Aromatic side chains and bare peptide backbone ask different things of a partner: the first call for nonpolar cover, the second for hydrogen bonds at the proper distance and angle. One site on a DUF6922 domain-containing protein from Sporomusaceae presents both, and here a nanobody has to meet them together.

Target sequence: MAQARLPERMKRLFWDVDFASVNCHLHRDFIVERVLNMGDMEDLAWLWRTFTAAEICQVVRTSRRLTKKTARCWQAFFGLAEEEMACFGRYSTQIDGIY

Starting nanobody: QVQLQESGGGLVQPGGSLRLSCAASGDVSSISNMGWYRQSPGKQRELVATINSNGRAAHVYSVKGRFTISRENAKNAWYLQMNSLKPEDTGVYYCHAVDTDILQSWGQGTQVTVSS

Predicted complex (target, then binder):
């Protein structure tokens, strides 16, 4: 029951692309990054219903596009070391992937 | 709000299997994401596998082909089936839930020891 399309209200977060072309299967990392950086609580609730915590955590680890404030918030939430996060410039290749 | 109780841990030889169970009580209708973390002595707690309310699951690569998360909605429970256990899997396993307000709940932990 995974949705491919984003709720219409989220168009406001994707002003810089063709919103109709954004889908959850092809653009997971982009969607997660945008919602974590800019979304409100309703957007976050949608994110956590749509993706699993492991997928969201993996984006937190690997993204170079999170703001420092966003990165610190989710670092604390997931209990991540700075060396596990690309945003802090000391990203380790030891980070486990997900499947 | 939500209380979590793990069971199913124990001592097992390499290659063996265990099934961990997590039972949720309290405001269980608010749970959007469920999962398992583990912590080895002297190390940070690490995510192992998660499943959301839509049934979407993900596992860390180090358990690929060996561990499977599942849920049973009628019982407000989720499970971690652990096969082909290795000594590296030894640690305390915590069940974990995230509610619709993005608040976390944790179980007390269950010990898994893989030793010959």
């Amino acid at each position: 029951m995974a949705q491919a399309r984003l709720p219409e209200r989220m168009k406001r977060l994707f002003w810089d692309v063709d919103f109709a072309s954004v889908n959850c299967h092809l653009h997971r990392d982009f969607i997660v990054e945008r919602v974590l950086n800019m979304g409100d609580m309703e957007d976050l609730a949608w994110l956590w219903r749509t993706f699993t915590a492991a997928e969201i955590c993996q984006v937190v680890r690997t993204s170079r596009r999170l703001t420092k404030k966003t990165a610190r918030c989710w670092q604390a939430f997931f209990g991540l070391a700075e060396e596990e996060m690309a945003c802090f410039g000391r990203y380790s290749t030891q980070i486990d992937g997900i499947y | 709000q939500v209380q979590l109780q793990e069971s199913g841990g124990g001592l097992v030889q390499p290659g063996g299997s265990l099934r961990l169970s997590c039972a949720a009580s309290g405001d269980v209708s608010s749970i959007s994401n469920m999962g398992w973390y583990r912590q080895s002595p002297g190390k940070q707690r690490e995510l192992v596998a998660t499943i959301n309310s839509n049934g979407r699951a993900a596992h860390v690569y180090s358990v690929k082909g060996r561990f499977t998360i599942s849920r049973e909605n009628a019982k407000n429970a989720w499970y971690l089936q652990m096969n082909s256990l290795k000594p590296e899997d030894t640690g305390v396993y915590y069940c974990h839930a995230v509610d619709t307000d993005i608040l976390q709940s944790w179980g007390q932990g269950t010990q898994v020891t893989v030793s010959s």

All structures are computed, and each effect on binding is a model's judgement of the interface rather than a measurement. Numbering is sequential along each chain, not by an antibody scheme. Substitutions are always in the binder, and each variant is compared with the baseline, the best design so far.

The first variant changes Ala57 to Thr in CDR2, where the alanine only grazes the target's Thr52. The predicted effect on binding is null. Threonine makes the same marginal contact, and the baseline stands.

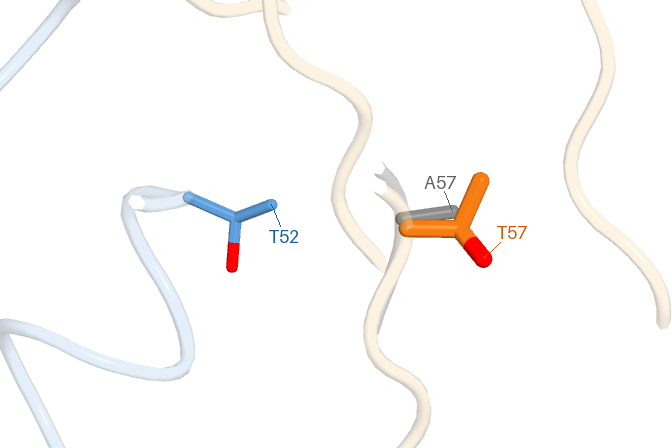
Ala57 to Thr beside target Thr52, with the old side chain gray, the new one orange and the target blue. In every panel, a dashed line is a polar contact in that particular model; only those that persist from model to model count as bonds in the text.

The next combines Asn52 to Ser in CDR2 with Val98 to His and Asp101 to Asn in CDR3. Asn52 hydrogen-bonds to the target backbone at Arg49 and Phe51, Val98 rests against target Trp48 and Phe77, and Asp101 brushes target Met41. This binder is predicted to bind far more weakly than the baseline. No reliable pose emerges. A polar histidine may suit the aromatic patch poorly, though its effect is not isolated.

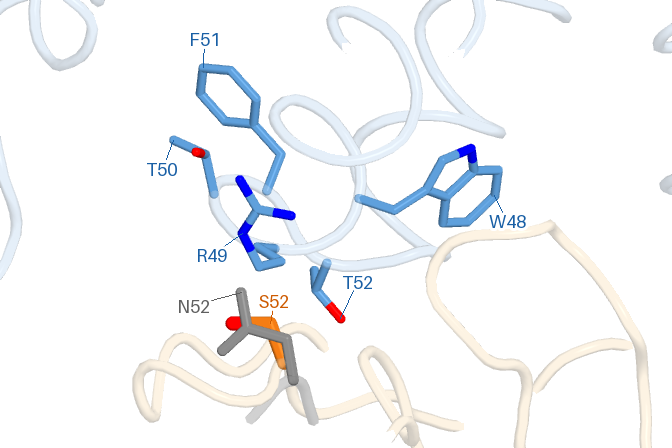
Asn52 to Ser near target Trp48 through Thr52.

Ala58 to Leu, at a CDR2 position lightly touching target Thr52, Ala54, Glu55, Ile98 and Tyr99, comes with Val98 to Ala. The binder is expected to hold the target much less firmly. Its placement becomes uncertain; leucine may crowd its surroundings, or alanine may leave the aromatic rings uncovered.

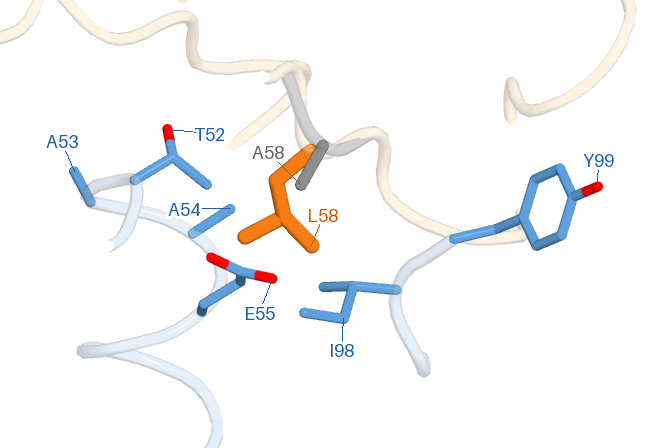
Ala58 to Leu, overlaid on the baseline pose near target Thr52, Ala54, Glu55 and Tyr99.

Another variant joins Asn52 to Phe, Arg56 to His and Ile102 to Asn. Arg56, in CDR2, forms a salt bridge with target Glu55, while Ile102, in CDR3, lies against target Trp48, Trp74 and Phe77. Interaction is predicted to be strongly disfavoured. The model cannot place this binder, plausibly because hydrogen bonding, charge pairing and nonpolar packing are all disturbed at once.

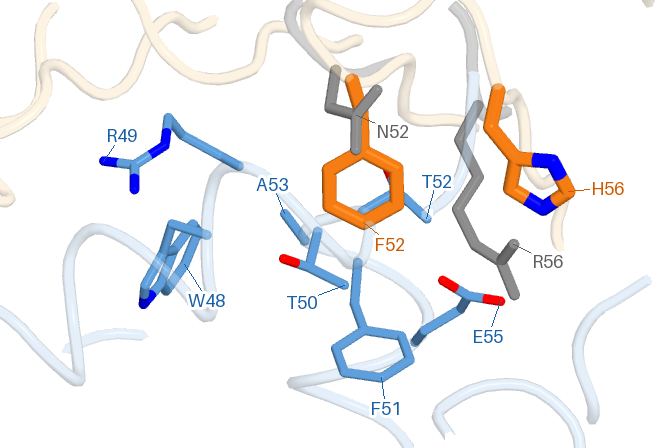
Arg56 to His and Asn52 to Phe, overlaid on the baseline pose near target Arg49, Phe51 and Glu55.

Asn52 to Ser returns, now with Ala58 to Ser and Asp101 to Leu; of the old residues, only the backbone-binding asparagine makes close contact. The computed effect on binding is favourable, and this becomes the baseline. Ser52 keeps the bond to the target's Arg49 backbone, Ser58 gains one to target Thr52, and Leu101 remains peripheral. Binder Ser32 also settles against target Trp48 and Arg49. Small hydroxyl side chains seem to suit the target's short loop between helices, but credit belongs to the set. The earlier loss with Ser52 probably arose from its companions.

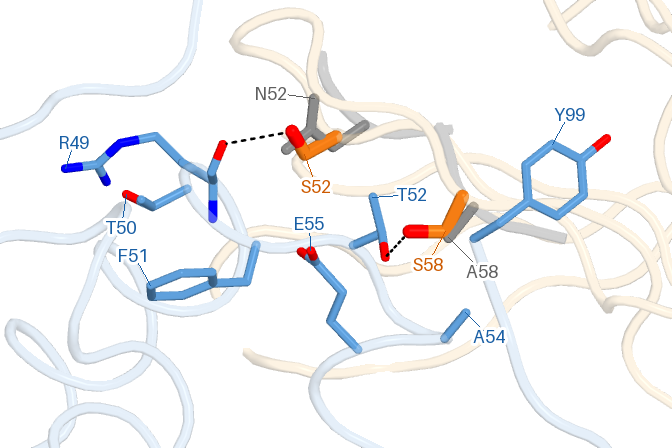
Asn52 to Ser and Ala58 to Ser around target Arg49, Phe51 and Thr52.

Ser58 to Trp then replaces the hydroxyl bonded to target Thr52. Predicted binding is far weaker than the baseline's. The indole contacts target Thr52 and Ala54, but the serine's bond disappears, as do those from binder Thr50 to target Ala54 and binder His59 to target Tyr99. The large ring apparently wedges neighbouring contacts apart.

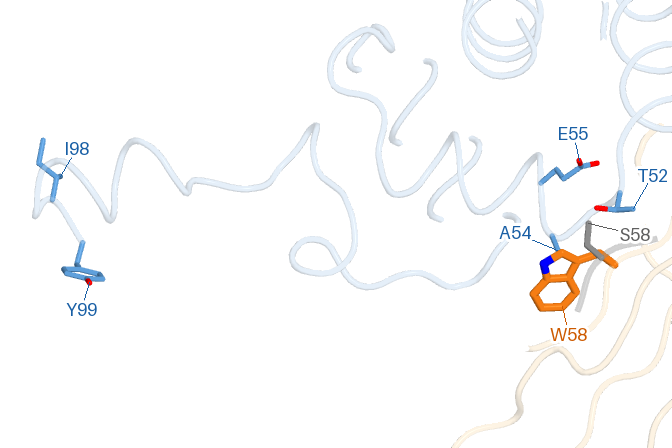
Ser58 to Trp among target Thr52, Ala54, Glu55 and Tyr99.

Asn33 to Gln lengthens a CDR1 side chain that hydrogen-bonds to the target backbone at Trp48, Phe51 and Ala53. The modelled binder holds the target less firmly. Glutamine retains those bonds, yet binder Ser32 leaves target Trp48, and binder Thr50 and Asn54 lose hydrogen bonds to target Thr52 and Arg49, respectively. The extra methylene probably shifts the binder outward.

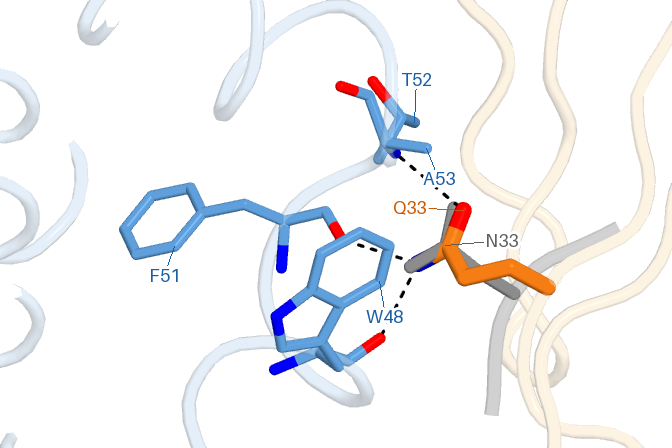
Asn33 to Gln facing target Trp48, Phe51, Thr52 and Ala53.

Asn33 to Trp alters the same amide, alongside Ile102 to Leu, where isoleucine covers target Leu44, Trp48, Trp74 and Phe77. Interaction is expected to be heavily disfavoured. No dependable complex results. Tryptophan is the likelier cause, since even glutamine seems too long here, but leucine is not tested alone.

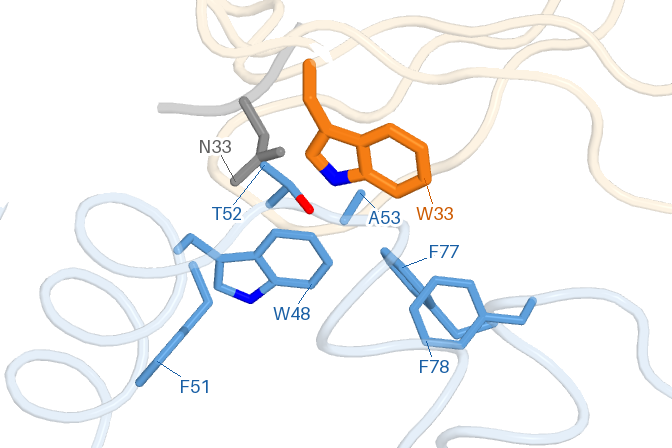
Asn33 to Trp near target Trp48, Phe51 and Phe77.

Asn33 to Tyr, Ser52 to Asp and Asn54 to Gln together change residues that bond to the target backbone between Trp48 and Ala53. The predicted effect is strongly unfavourable. The binding mode is unresolved. Tyrosine adds bulk, and an aspartate carboxylate cannot donate hydrogen bonds to carbonyls; either could be responsible.

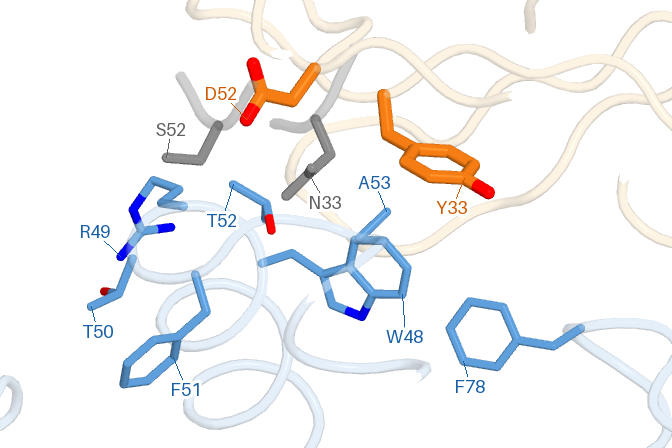
Asn33 to Tyr and Ser52 to Asp near target Trp48 through Ala53.

Asn54 to Gly in CDR2 is paired with Thr100 to Asp in CDR3. Asn54 bonds main chain to main chain with target Arg49 and leans on target Thr50, whereas Thr100 skims target Ala45. This binder is predicted to bind more strongly and becomes the baseline. Glycine preserves the main-chain bond, Ser52 gains a bond to the target's Thr50 backbone, and Asp100 stays marginal. Glycine may let CDR2 settle closer, although a contribution from aspartate cannot be excluded.

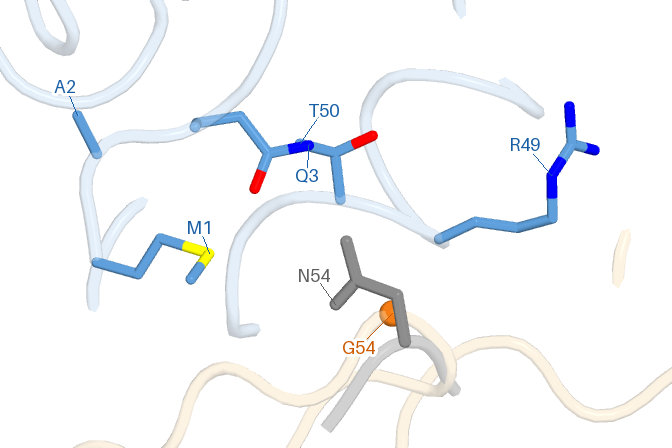
Asn54 to Gly beside target Arg49 and Thr50.

Ser32 to Leu, in CDR1 against target Trp48 and Arg49, accompanies Ser52 to Asn, where serine bonds to the target's Arg49 and Thr50 backbone. The binder is expected to hold the target about as firmly, so the baseline stays. Leucine additionally reaches target Ala45 and asparagine keeps the serine's bonds, but Gly54 loses its bond to target Arg49. Gains and losses may cancel.

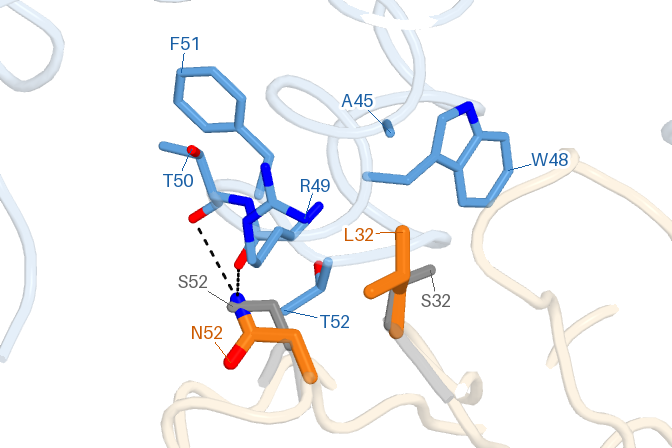
Ser52 to Asn and Ser32 to Leu along target Ala45, Trp48, Arg49 and Thr50.

Thr50 to Pro and Ser52 to Arg replace CDR2 residues that bond to the target backbone, at Ala54 and at Arg49 and Thr50, respectively. Modelled interaction is sharply disfavoured. No credible pose remains. Both hydroxyls are gone, proline may distort its strand, and arginine is probably too long.

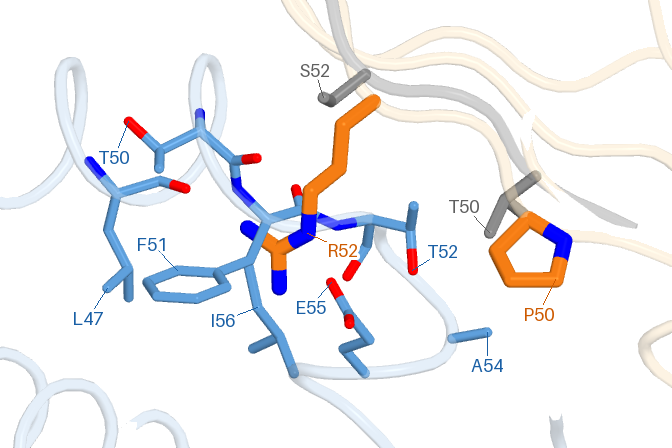
Ser52 to Arg and Thr50 to Pro, overlaid on the baseline pose near target Thr50, Thr52 and Ala54.

Ile102 to Lys changes only the residue nestled among target Leu44, Trp48, Trp74 and Phe77. The computed effect is severely unfavourable. The model finds no convincing placement, most likely because burying a charge in this nonpolar patch costs too much desolvation.

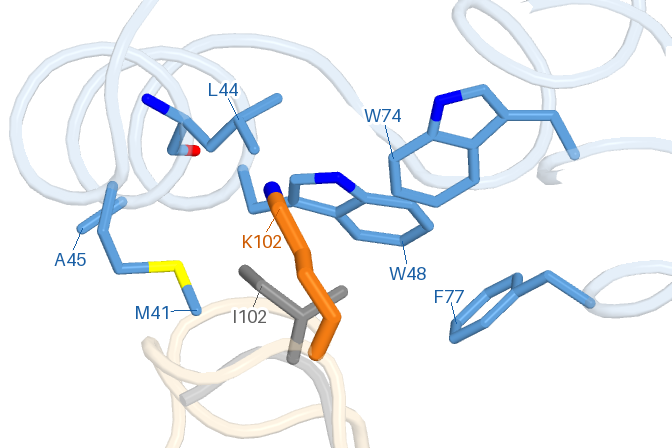
Ile102 to Lys, overlaid on the baseline pose among target Leu44, Trp48, Trp74 and Phe77.

Ser52 to Tyr, Arg56 to His and His59 to Leu affect the backbone-binding serine, the salt bridge to target Glu55, and a CDR2 residue lying against target Tyr99. This binder is predicted to bind far more weakly. Its pose is indeterminate. Crowding at position 52 and loss of the charge pair are both plausible causes.

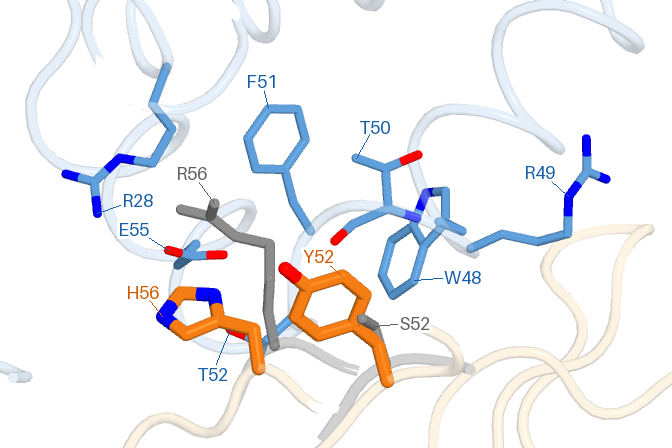
Arg56 to His and Ser52 to Tyr, overlaid on the baseline pose near target Arg49, Phe51 and Glu55.

Ser52 to Gly and Ser58 to Arg exchange the hydroxyls bonded to the target's Arg49–Thr50 backbone and Thr52. The modelled hold on the target is much looser. Arg58 forms a salt bridge with target Glu55, but both serines' bonds vanish, along with that from Gly54 to target Arg49. An added charge pair seems a poor trade for this network.

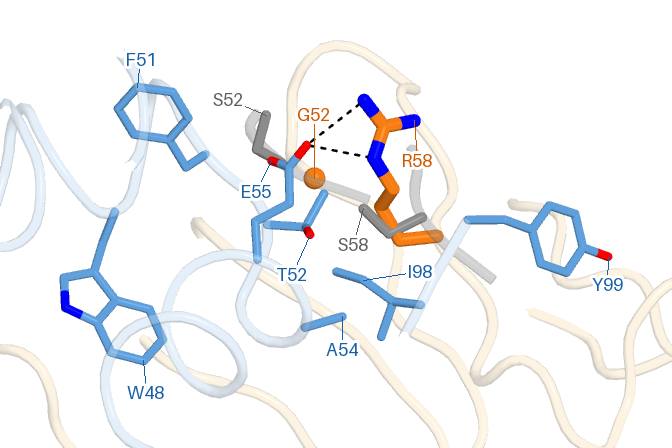
Ser58 to Arg and Ser52 to Gly near target Phe51, Thr52 and Glu55.

Ser32 to Leu now appears alone, replacing the serine against target Trp48 and Arg49. Interaction is predicted to be favoured, and the variant becomes the baseline. Leucine extends the contact to target Ala45, probably covering more of the helix's nonpolar face. By comparison, Asn52 appears to have cancelled this benefit earlier.

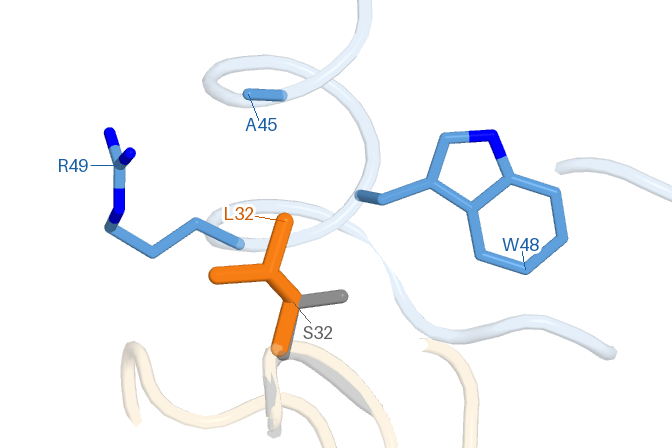
Ser32 to Leu against target Ala45, Trp48 and Arg49.

Ser52 to Gly and Gly54 to Ser, both at the target's Arg49–Thr50 backbone, are combined with Ile102 to Tyr in the aromatic patch. The expected effect is very unfavourable. Ser54 takes over the bonds of Ser52, but Tyr102 bonds to the target's Ala45 backbone and gives up Trp74 and Phe77, while binder Leu32 loses target Ala45. Poorer nonpolar packing is a likely, though unisolated, cause.

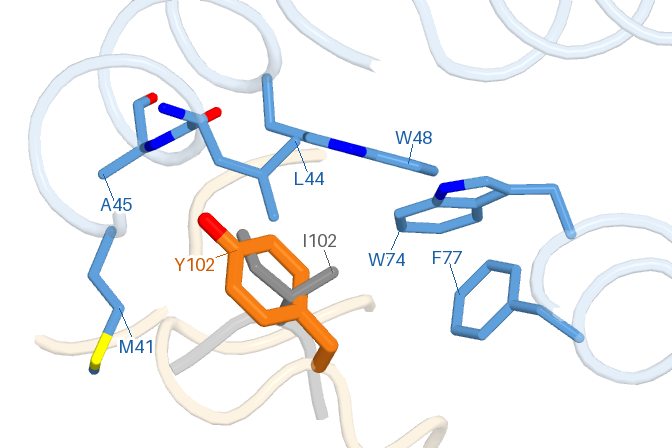
Ile102 to Tyr among target Leu44, Ala45, Trp48, Trp74 and Phe77.

Leu101 to Ala shortens a side chain that scarcely reaches target Met41. This binder is predicted to bind about as strongly as the baseline, which is retained. The contact stays faint, suggesting that leucine's bulk contributes little.

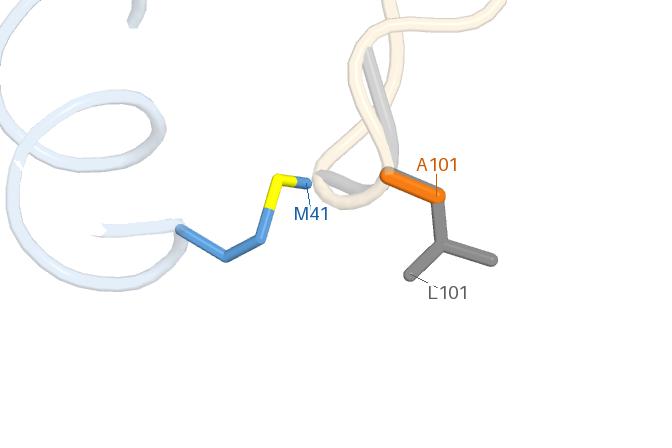
Leu101 to Ala beside target Met41.

The best design overall carries Leu32, Ser52, Gly54, Ser58, Asp100 and Leu101. Its interface is confidently modelled, and it is predicted to bind far better than the starting nanobody.

Final sequence: QVQLQESGGGLVQPGGSLRLSCAASGDVSSILNMGWYRQSPGKQRELVATISSGGRASHVYSVKGRFTISRENAKNAWYLQMNSLKPEDTGVYYCHAVDDLILQSWGQGTQVTVSS

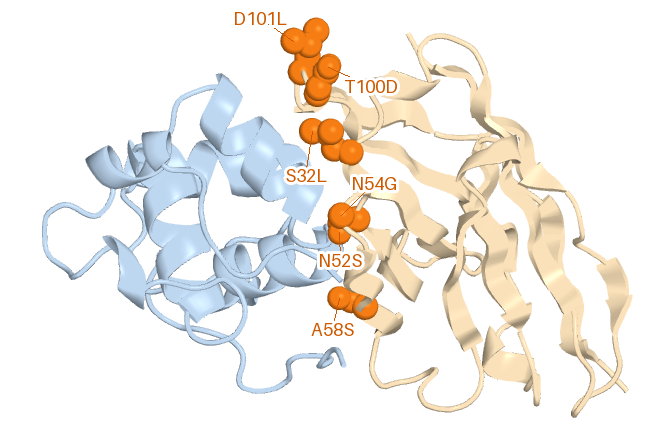
The final complex, with the target pale blue, the binder pale orange and side chains that differ from the start as orange spheres.

The predictions favour aliphatic cover for the target's helices: binder Leu32 over Ala45, Trp48 and Arg49, and binder Val98 and Ile102 over the aromatic patch around Trp48 and Phe77. Along the target's Trp48–Ala54 stretch they favour short polar side chains, namely binder Asn33, Thr50, Ser52 and Ser58, with Gly54 bonding through its main chain. The preferred models also keep binder Arg56 paired with target Glu55, and binder His59 and Tyr61 bonded backbone to backbone with the target's tail. Binder positions 57 and 101 tolerate the modest changes tried. The clearest things to avoid are a charge at binder position 102, bulk at 58 and extra length at 33; large residues at 52 are also suspect, though seen only in combination.